Mutational analysis of a minibinder against a DUF4384 domain-containing protein

The target was a DUF4384 domain-containing protein from Pseudomonadota.

Target sequence: MKHAPLALLLVVAGCAAAPPPKPAAAPPPPPPPPGLGRLIGQSAAGVTALLGAASLDRSEGPARQMQFIRPPCVLDVFLYPATSGAVVVRTAAARKPDGSRMDPGTCLGLIVPARPF

Starting binder sequence: GSERAAYFRRLLRRPDPDAAARLIAIALSLDPPDRRELRRELRRVRRRARRSPARREFVDLLDQVEDALDIQ

Predicted complex (target, then binder):
Amino acid sequence: MKHAPLALLLVVAGCAAAPPPKPAAAPPPPPPPPGLGRLIGQSAAGVTALLGAASLDRSEGPARQMQFIRPPCVLDVFLYPATSGAVVVRTAAARKPDGSRMDPGTCLGLIVPARPF
Amino acid sequence: GSERAAYFRRLLRRPDPDAAARLIAIALSLDPPDRRELRRELRRVRRRARRSPARREFVDLLDQVEDALDIQ
């Protein structure tokens, strides 16, 4: 049909040249789970300094398990290479002496030696 | 499919007192696609086990594994 008026082009105003964006700082890492702040991110040496010698220390491929058998509970600490290549604590799990589930932060709090003061 | 994935599946059928720790270590040792597949299988096994009250300790073990891997 012959009644085609001028096509209305919407002009998007606001092509102001912005300075190049500064690279955004990486977001801060999430906080550790409750009670695990002293473990997550530690090296094996850091774990040993905190808890003493592991009762069992073994590797499964790139993953490392350090197990701490103590009277209140059994704590398993799992280390894995970070993107930097450093092998650090990534997670933990705990069980009561009867084998039932336990919060690893609670277990850590029970087995960390008292400060010498 | 790796030998570690096969060991993971065997542990799910015949758990022992340290099975949760071994399952976590195996899962951490796998590449992300294989780890995701084994986590799906773990969840399927858990759903089946929940149907039986006699398997409550086994369900608790599977919850320990999931909780640890969720920290990741």

All structures and binding outcomes described here were computed, not measured.

The first variant carried R22I, in helix 2 of the binder. R22 lay against target R58, bringing two positive charges together. The change was predicted to hurt binding severely, and the variant could not be placed reliably on the target. Despite the apparent repulsion, the long polar side chain may have contributed something that isoleucine could not.

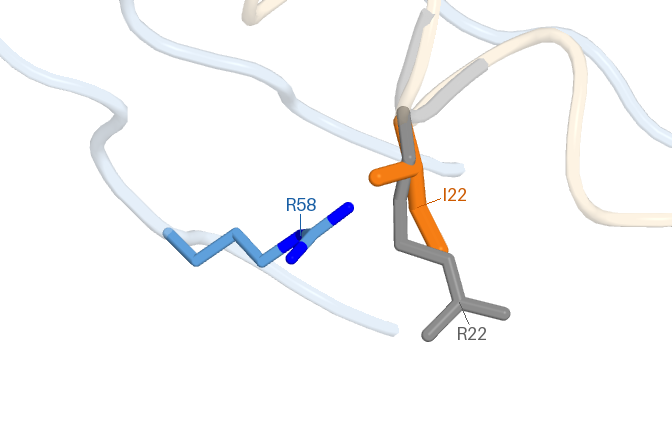
R22I near target R58, overlaid on the earlier pose, with the old side chain gray, the new one orange and target residues blue. In every panel, a dashed line is a polar contact in that particular model; the text follows the consensus of the predictions, so the two can differ.

A21L enlarged a helix 2 alanine that rested on target F78. The computed call was much worse binding than for the starting design, with no dependable model of the complex. The space beside the aromatic ring probably had room for a methyl group but not for leucine.

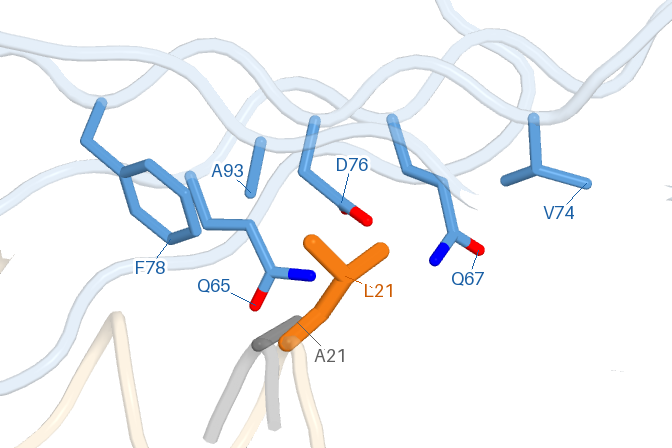
A21L overlaid on the earlier pose, among target Q65, Q67, V74, D76, F78 and A93.

I26F in helix 2 was combined with Q64N and A68L in helix 4. I26 had touched target E60, Q64 had touched target R101, and the A68 backbone had hydrogen-bonded to target T91. With these mutations introduced, the predicted verdict was severe impairment. No convincing bound arrangement emerged. Added bulk at 26 or 68 was a possible cause, but the individual effects could not be separated.

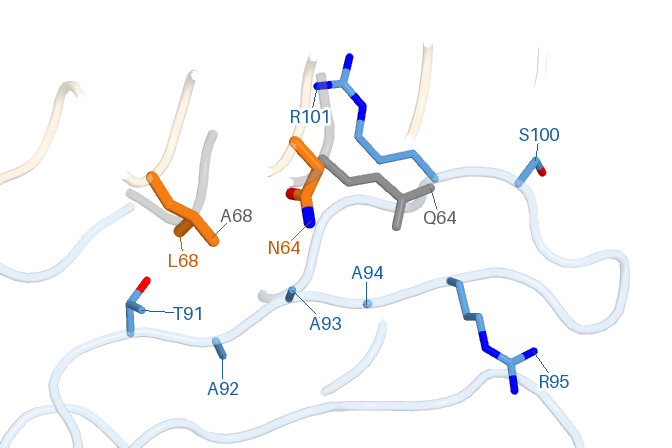
Q64N and A68L near target T91 to R95, S100 and R101.

R4L replaced a helix 1 arginine that only grazed target E60. It moved predicted binding essentially nowhere, and the starting design remained the current lead. L4 had no persistent partner, while binder P17 gained contact with target R95 and binder D18 approached the like-charged target D76. Position 4 seemed peripheral to the interface.

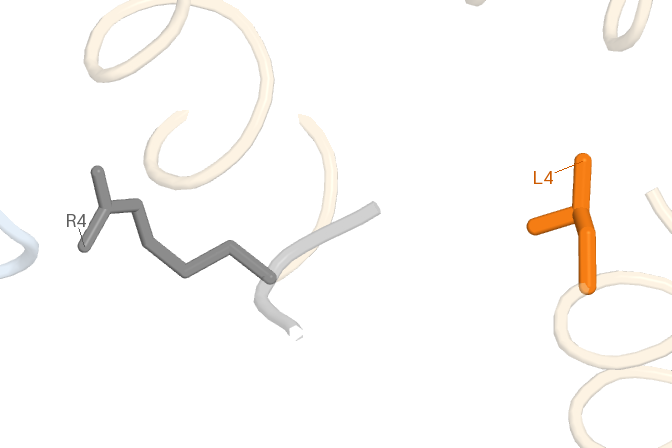
R4L, with the earlier binder overlaid on the new pose and no target residue near enough to draw.

D60R reversed the charge of a helix 4 aspartate that lay against target R101 and hydrogen-bonded to its backbone. The change greatly harmed modelled binding and left the binder's position uncertain. Arginine probably forfeited the hydrogen bond while setting one positive charge against another.

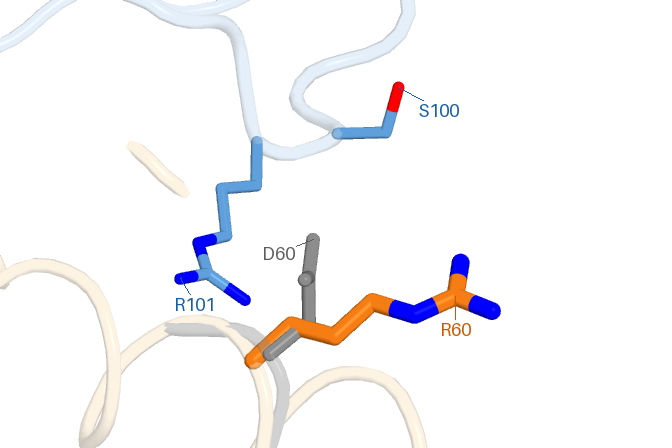
D60R overlaid on the earlier pose, beside target S100 and R101.

Q72P altered the binder's C-terminal residue, which hydrogen-bonded to target R90. The prediction was no real difference, and the mutation was not kept. P72 touched target P30, and the backbones of binder residues 71 and 72 both hydrogen-bonded to target R90, perhaps making the glutamine side chain dispensable.

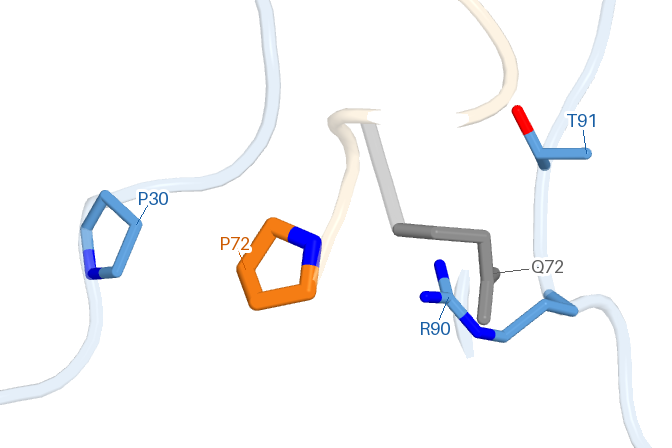
Q72P with target P30, R90 and T91.

The next variant combined A21R, A25F and I71T. Both helix 2 alanines had contacted target F78, A25 had also met target E60, and I71 in helix 4 had rested on target P33 and T91. Once all three were introduced, the computed verdict was a large impairment, without a trustworthy complex. Crowding at position 21 would have agreed with A21L, although no mutation was isolated.

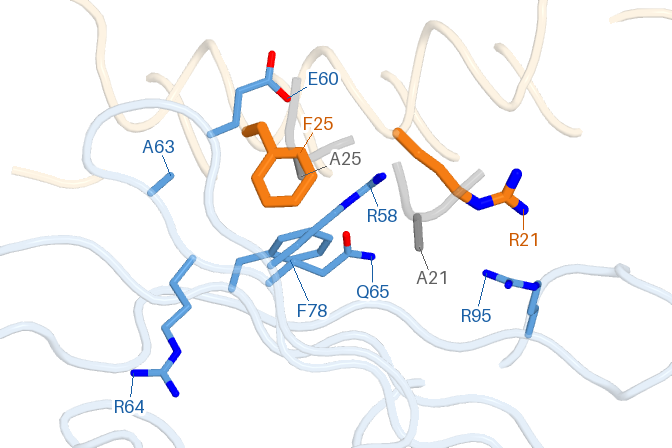
A25F and A21R near target R58, E60, A63, R64, Q65, F78 and R95.

R4E, D67T and I71V were tested together. R4 had brushed target E60, D67 in helix 4 had formed a salt bridge with target R101, and I71 had touched target P33 and T91. The set pushed predicted binding sharply downward, and no reliable placement was found. Loss of the salt bridge was a plausible but unproven contributor.

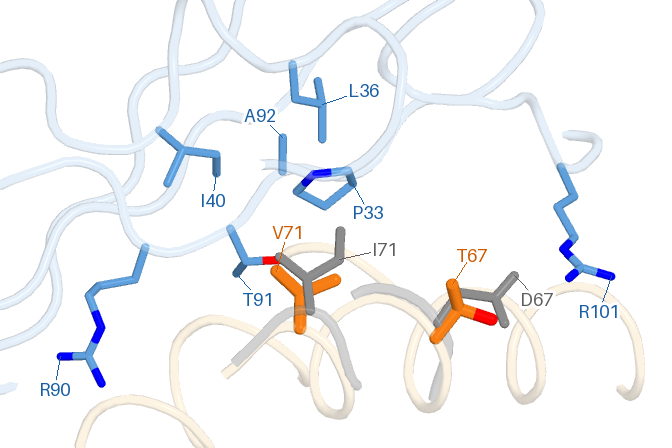
I71V and D67T overlaid on the earlier pose, near target P33, L36, I40, R90 to A92 and R101.

D18Y was joined by Q64E and I71F. D18, in helix 2, had made a hydrogen bond to target Q67 and a salt bridge with target R95, while Q64 had touched target R101 and I71 target P33 and T91. These changes were expected to hurt binding badly. Y18 held no lasting contact, E64 lay against target A93 and R101, and F71 retained only target P33. Losing the aspartate's polar interactions may have mattered, though the other mutations could have shared the blame.

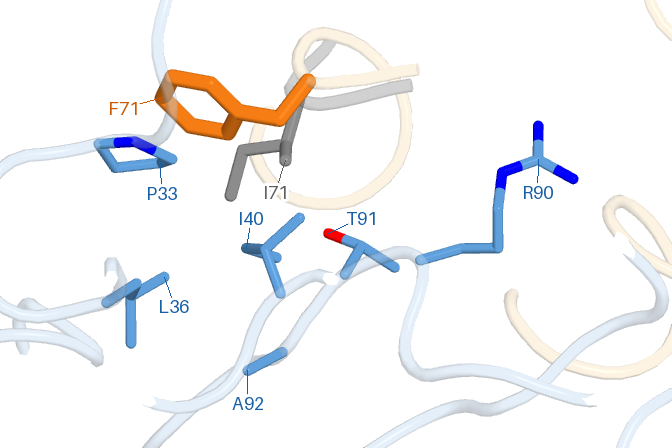
I71F among target P33, L36, I40, R90, T91 and A92.

A25M lengthened the helix 2 residue that sat on target E60 and F78. The computed call was better binding, and this variant became the current lead. M25 kept both contacts and extended to target R58, S59, A63, R64 and Q65. Elsewhere, binder P17 met target R95, binder D18 neared target D76, and binder I26 left target E60. The flexible, unbranched methionine probably filled space over the target strands that alanine had left empty.

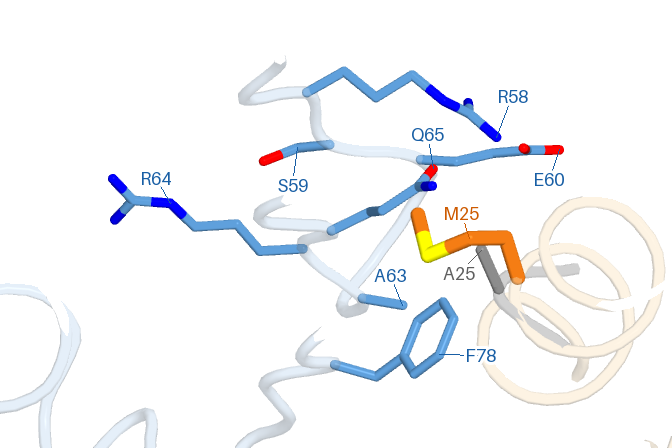
A25M with target R58, S59, E60, A63, R64, Q65 and F78.

I24K, L28F and D60E were added to that lead. I24 and L28, in helix 2, had both rested on target F78, while D60 now only skimmed target R101. With this trio in place, the predicted verdict was severe impairment, and the bound arrangement was unresolved. A charge or a bulky ring might have disrupted the hydrophobic packing around target F78.

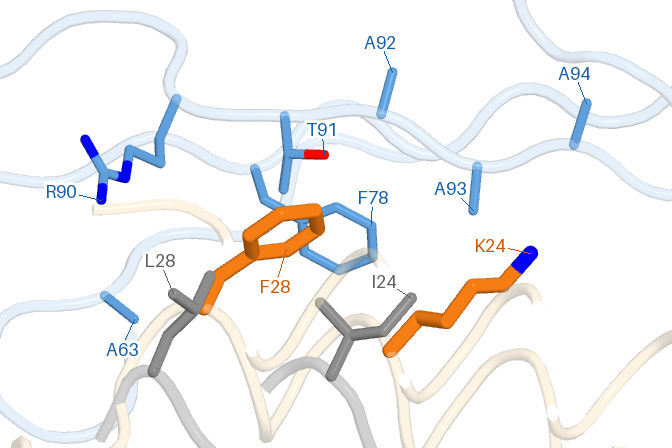
L28F and I24K overlaid on the earlier pose, near target A63, F78 and R90 to A94.

Another variant carried L28V, Q64W and A68L. In the current lead, L28 touched target F78, Q64 touched target R101 and hydrogen-bonded to the backbone of target A94, and the A68 backbone bonded to target T91. The combination drove modelled binding steeply downward. V28 met target Y80 and R90, W64 lay on target A93 and R101 without the hydrogen bond, and L68 scarcely reached target T91 and A92. Both variants containing A68L had fared poorly, which cast suspicion on it without isolating it.

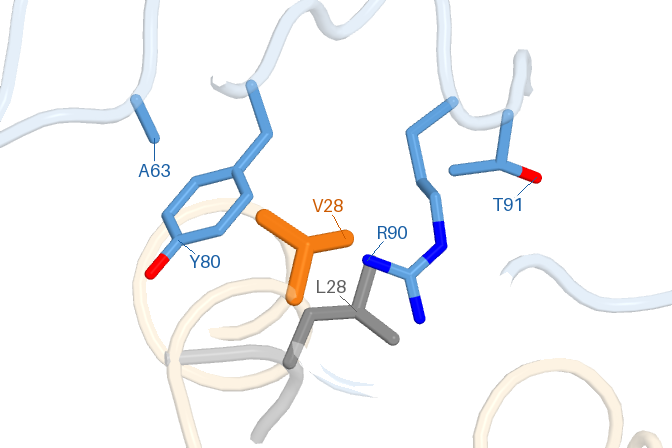
L28V near target A63, Y80, R90 and T91, with the earlier binder overlaid on the new pose.

L28I alone moved the branch point of a side chain resting on target F78. The change was about neutral for predicted binding and was not retained. I28 contacted target A63 and Y80. Binder D18 traded its hydrogen bond to target Q67 for a salt bridge with target R58, and binder R22 paired with target E60. An aliphatic residue of equal size was apparently tolerated.

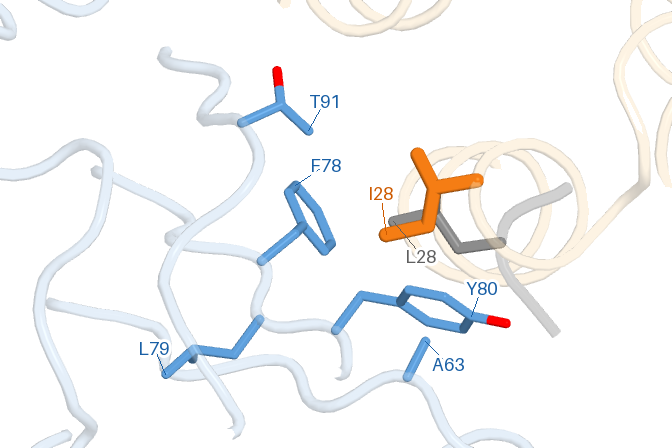
L28I with target A63, F78, L79, Y80 and T91.

P17E, D18Y and Q64Y were introduced together. P17, in helix 2, had lain against target R95 and bonded to it through its backbone. D18 had engaged target Q67 and R95, and Q64 target A94 and R101. The prediction was worse binding. E17 formed a salt bridge with target R95, Y18 touched target R58, and Y64 hydrogen-bonded to target D76 while contacting target A93 and R95. These gains may not have offset the loss of the aspartate's interactions and of the contact between binder L28 and target F78.

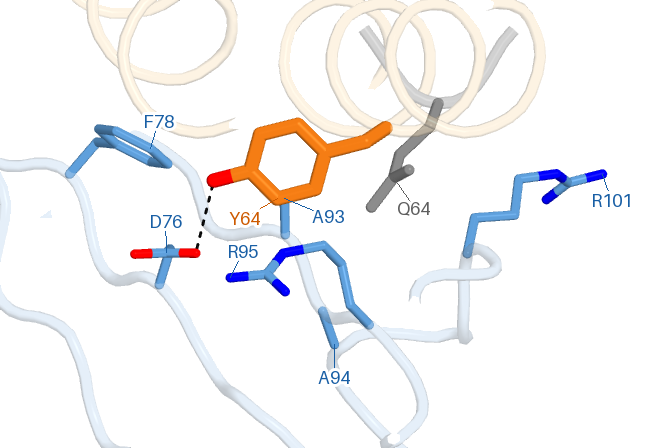
Q64Y among target D76, F78, A93, A94, R95 and R101.

Y7R in helix 1 was combined with E57S and Q64N in helix 4. Neither Y7 nor E57 had a consistent partner, whereas Q64 bonded to the backbone of target A94 and touched target R101. With these mutations, the computed verdict was improvement, and all three passed into the current lead. R7 formed a salt bridge with target E60, N64 touched target A93 and hydrogen-bonded to target R101, and S57 remained unengaged. Binder D18 also shifted from target Q67 to target R58. The new polar pairings probably helped, but no single mutation could be credited.

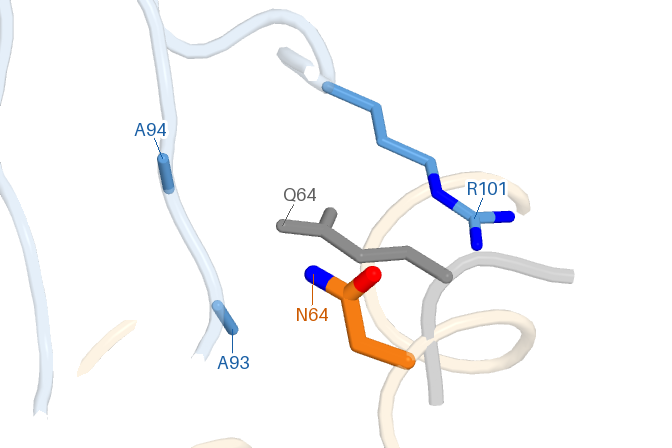
Q64N with target A93, A94 and R101.

I71L exchanged the helix 4 isoleucine on target T91 for its isomer. It left predicted binding basically where it was and was not adopted. L71 reached target R90 as well as T91, an addition that seemed to count for little.

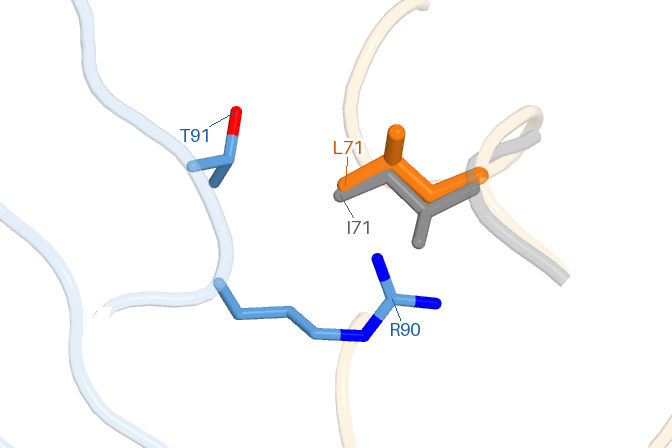
I71L beside target R90 and T91.

L28H replaced a leucine that, in the current lead, lay against target Y80 and R90. The change was predicted to hurt binding greatly. H28 touched and hydrogen-bonded to target Y80, but binder M25 lost target S59 and R64, and binder S29 lost target Y80. Given the tolerance for isoleucine, the polar ring probably fitted this site poorly and disturbed neighboring packing.

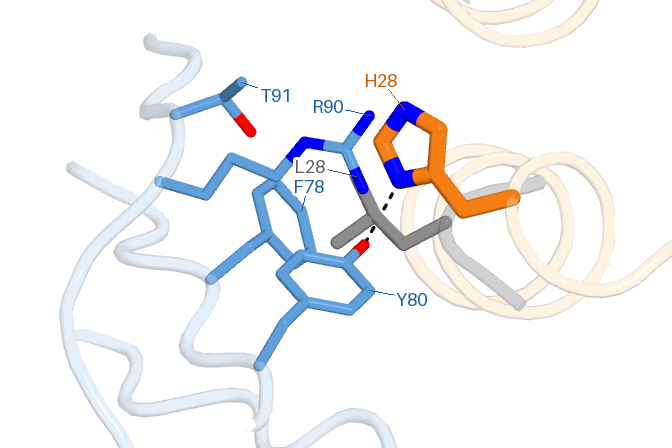
L28H with target F78, Y80, R90 and T91.

S29G in helix 2 was combined with the loop mutations D31S and P53G. S29 had rested on target Y80, and neither loop residue had a stable target contact. The computed call was worse binding. G29 hardly reached target Y80, and both loop positions stayed unengaged. Although some contacts appeared elsewhere, binder R7 lost its packing against target E60, and binder N64 lost target A93 and its bond to target R101. The glycines may have loosened the fold, but the contacts did not establish a cause.

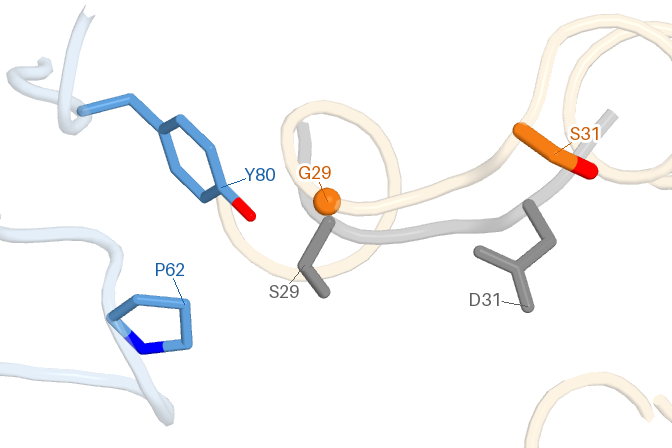
S29G and D31S near target P62 and Y80.

The best design overall carried Y7R, A25M, E57S and Q64N. It had a confidently modelled interface and was predicted to bind far better than the starting design.

Final binder sequence: GSERAARFRRLLRRPDPDAAARLIMIALSLDPPDRRELRRELRRVRRRARRSPARRSFVDLLDNVEDALDIQ

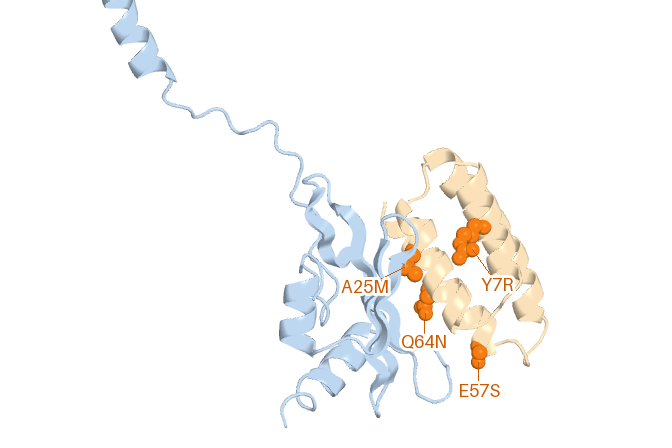
The final complex, with the target pale blue, the binder pale orange and the side chains that differ from the start as orange spheres.

The predictions favored a binder that laid a hydrophobic face of helix 2 across the target strands around F78 and Y80. On the binder, this meant a small alanine at 21, isoleucine at 24, a long, flexible methionine at 25, and leucine or isoleucine at 28, with S29 beside target Y80. Complementary charges bordered this patch, binder R7 and R22 pairing with target E60 and binder D18 with target R58. In helix 4, the favored arrangement surrounded target R101 with binder D60, D63, N64 and D67, and set isoleucine or leucine at 71 against target T91. Single mutations argued most clearly against leucine at 21, isoleucine at 22, histidine at 28 and arginine at 60. Tyrosine at 18 and leucine at 68 also accompanied poorer predicted binding, though only in combination with other mutations.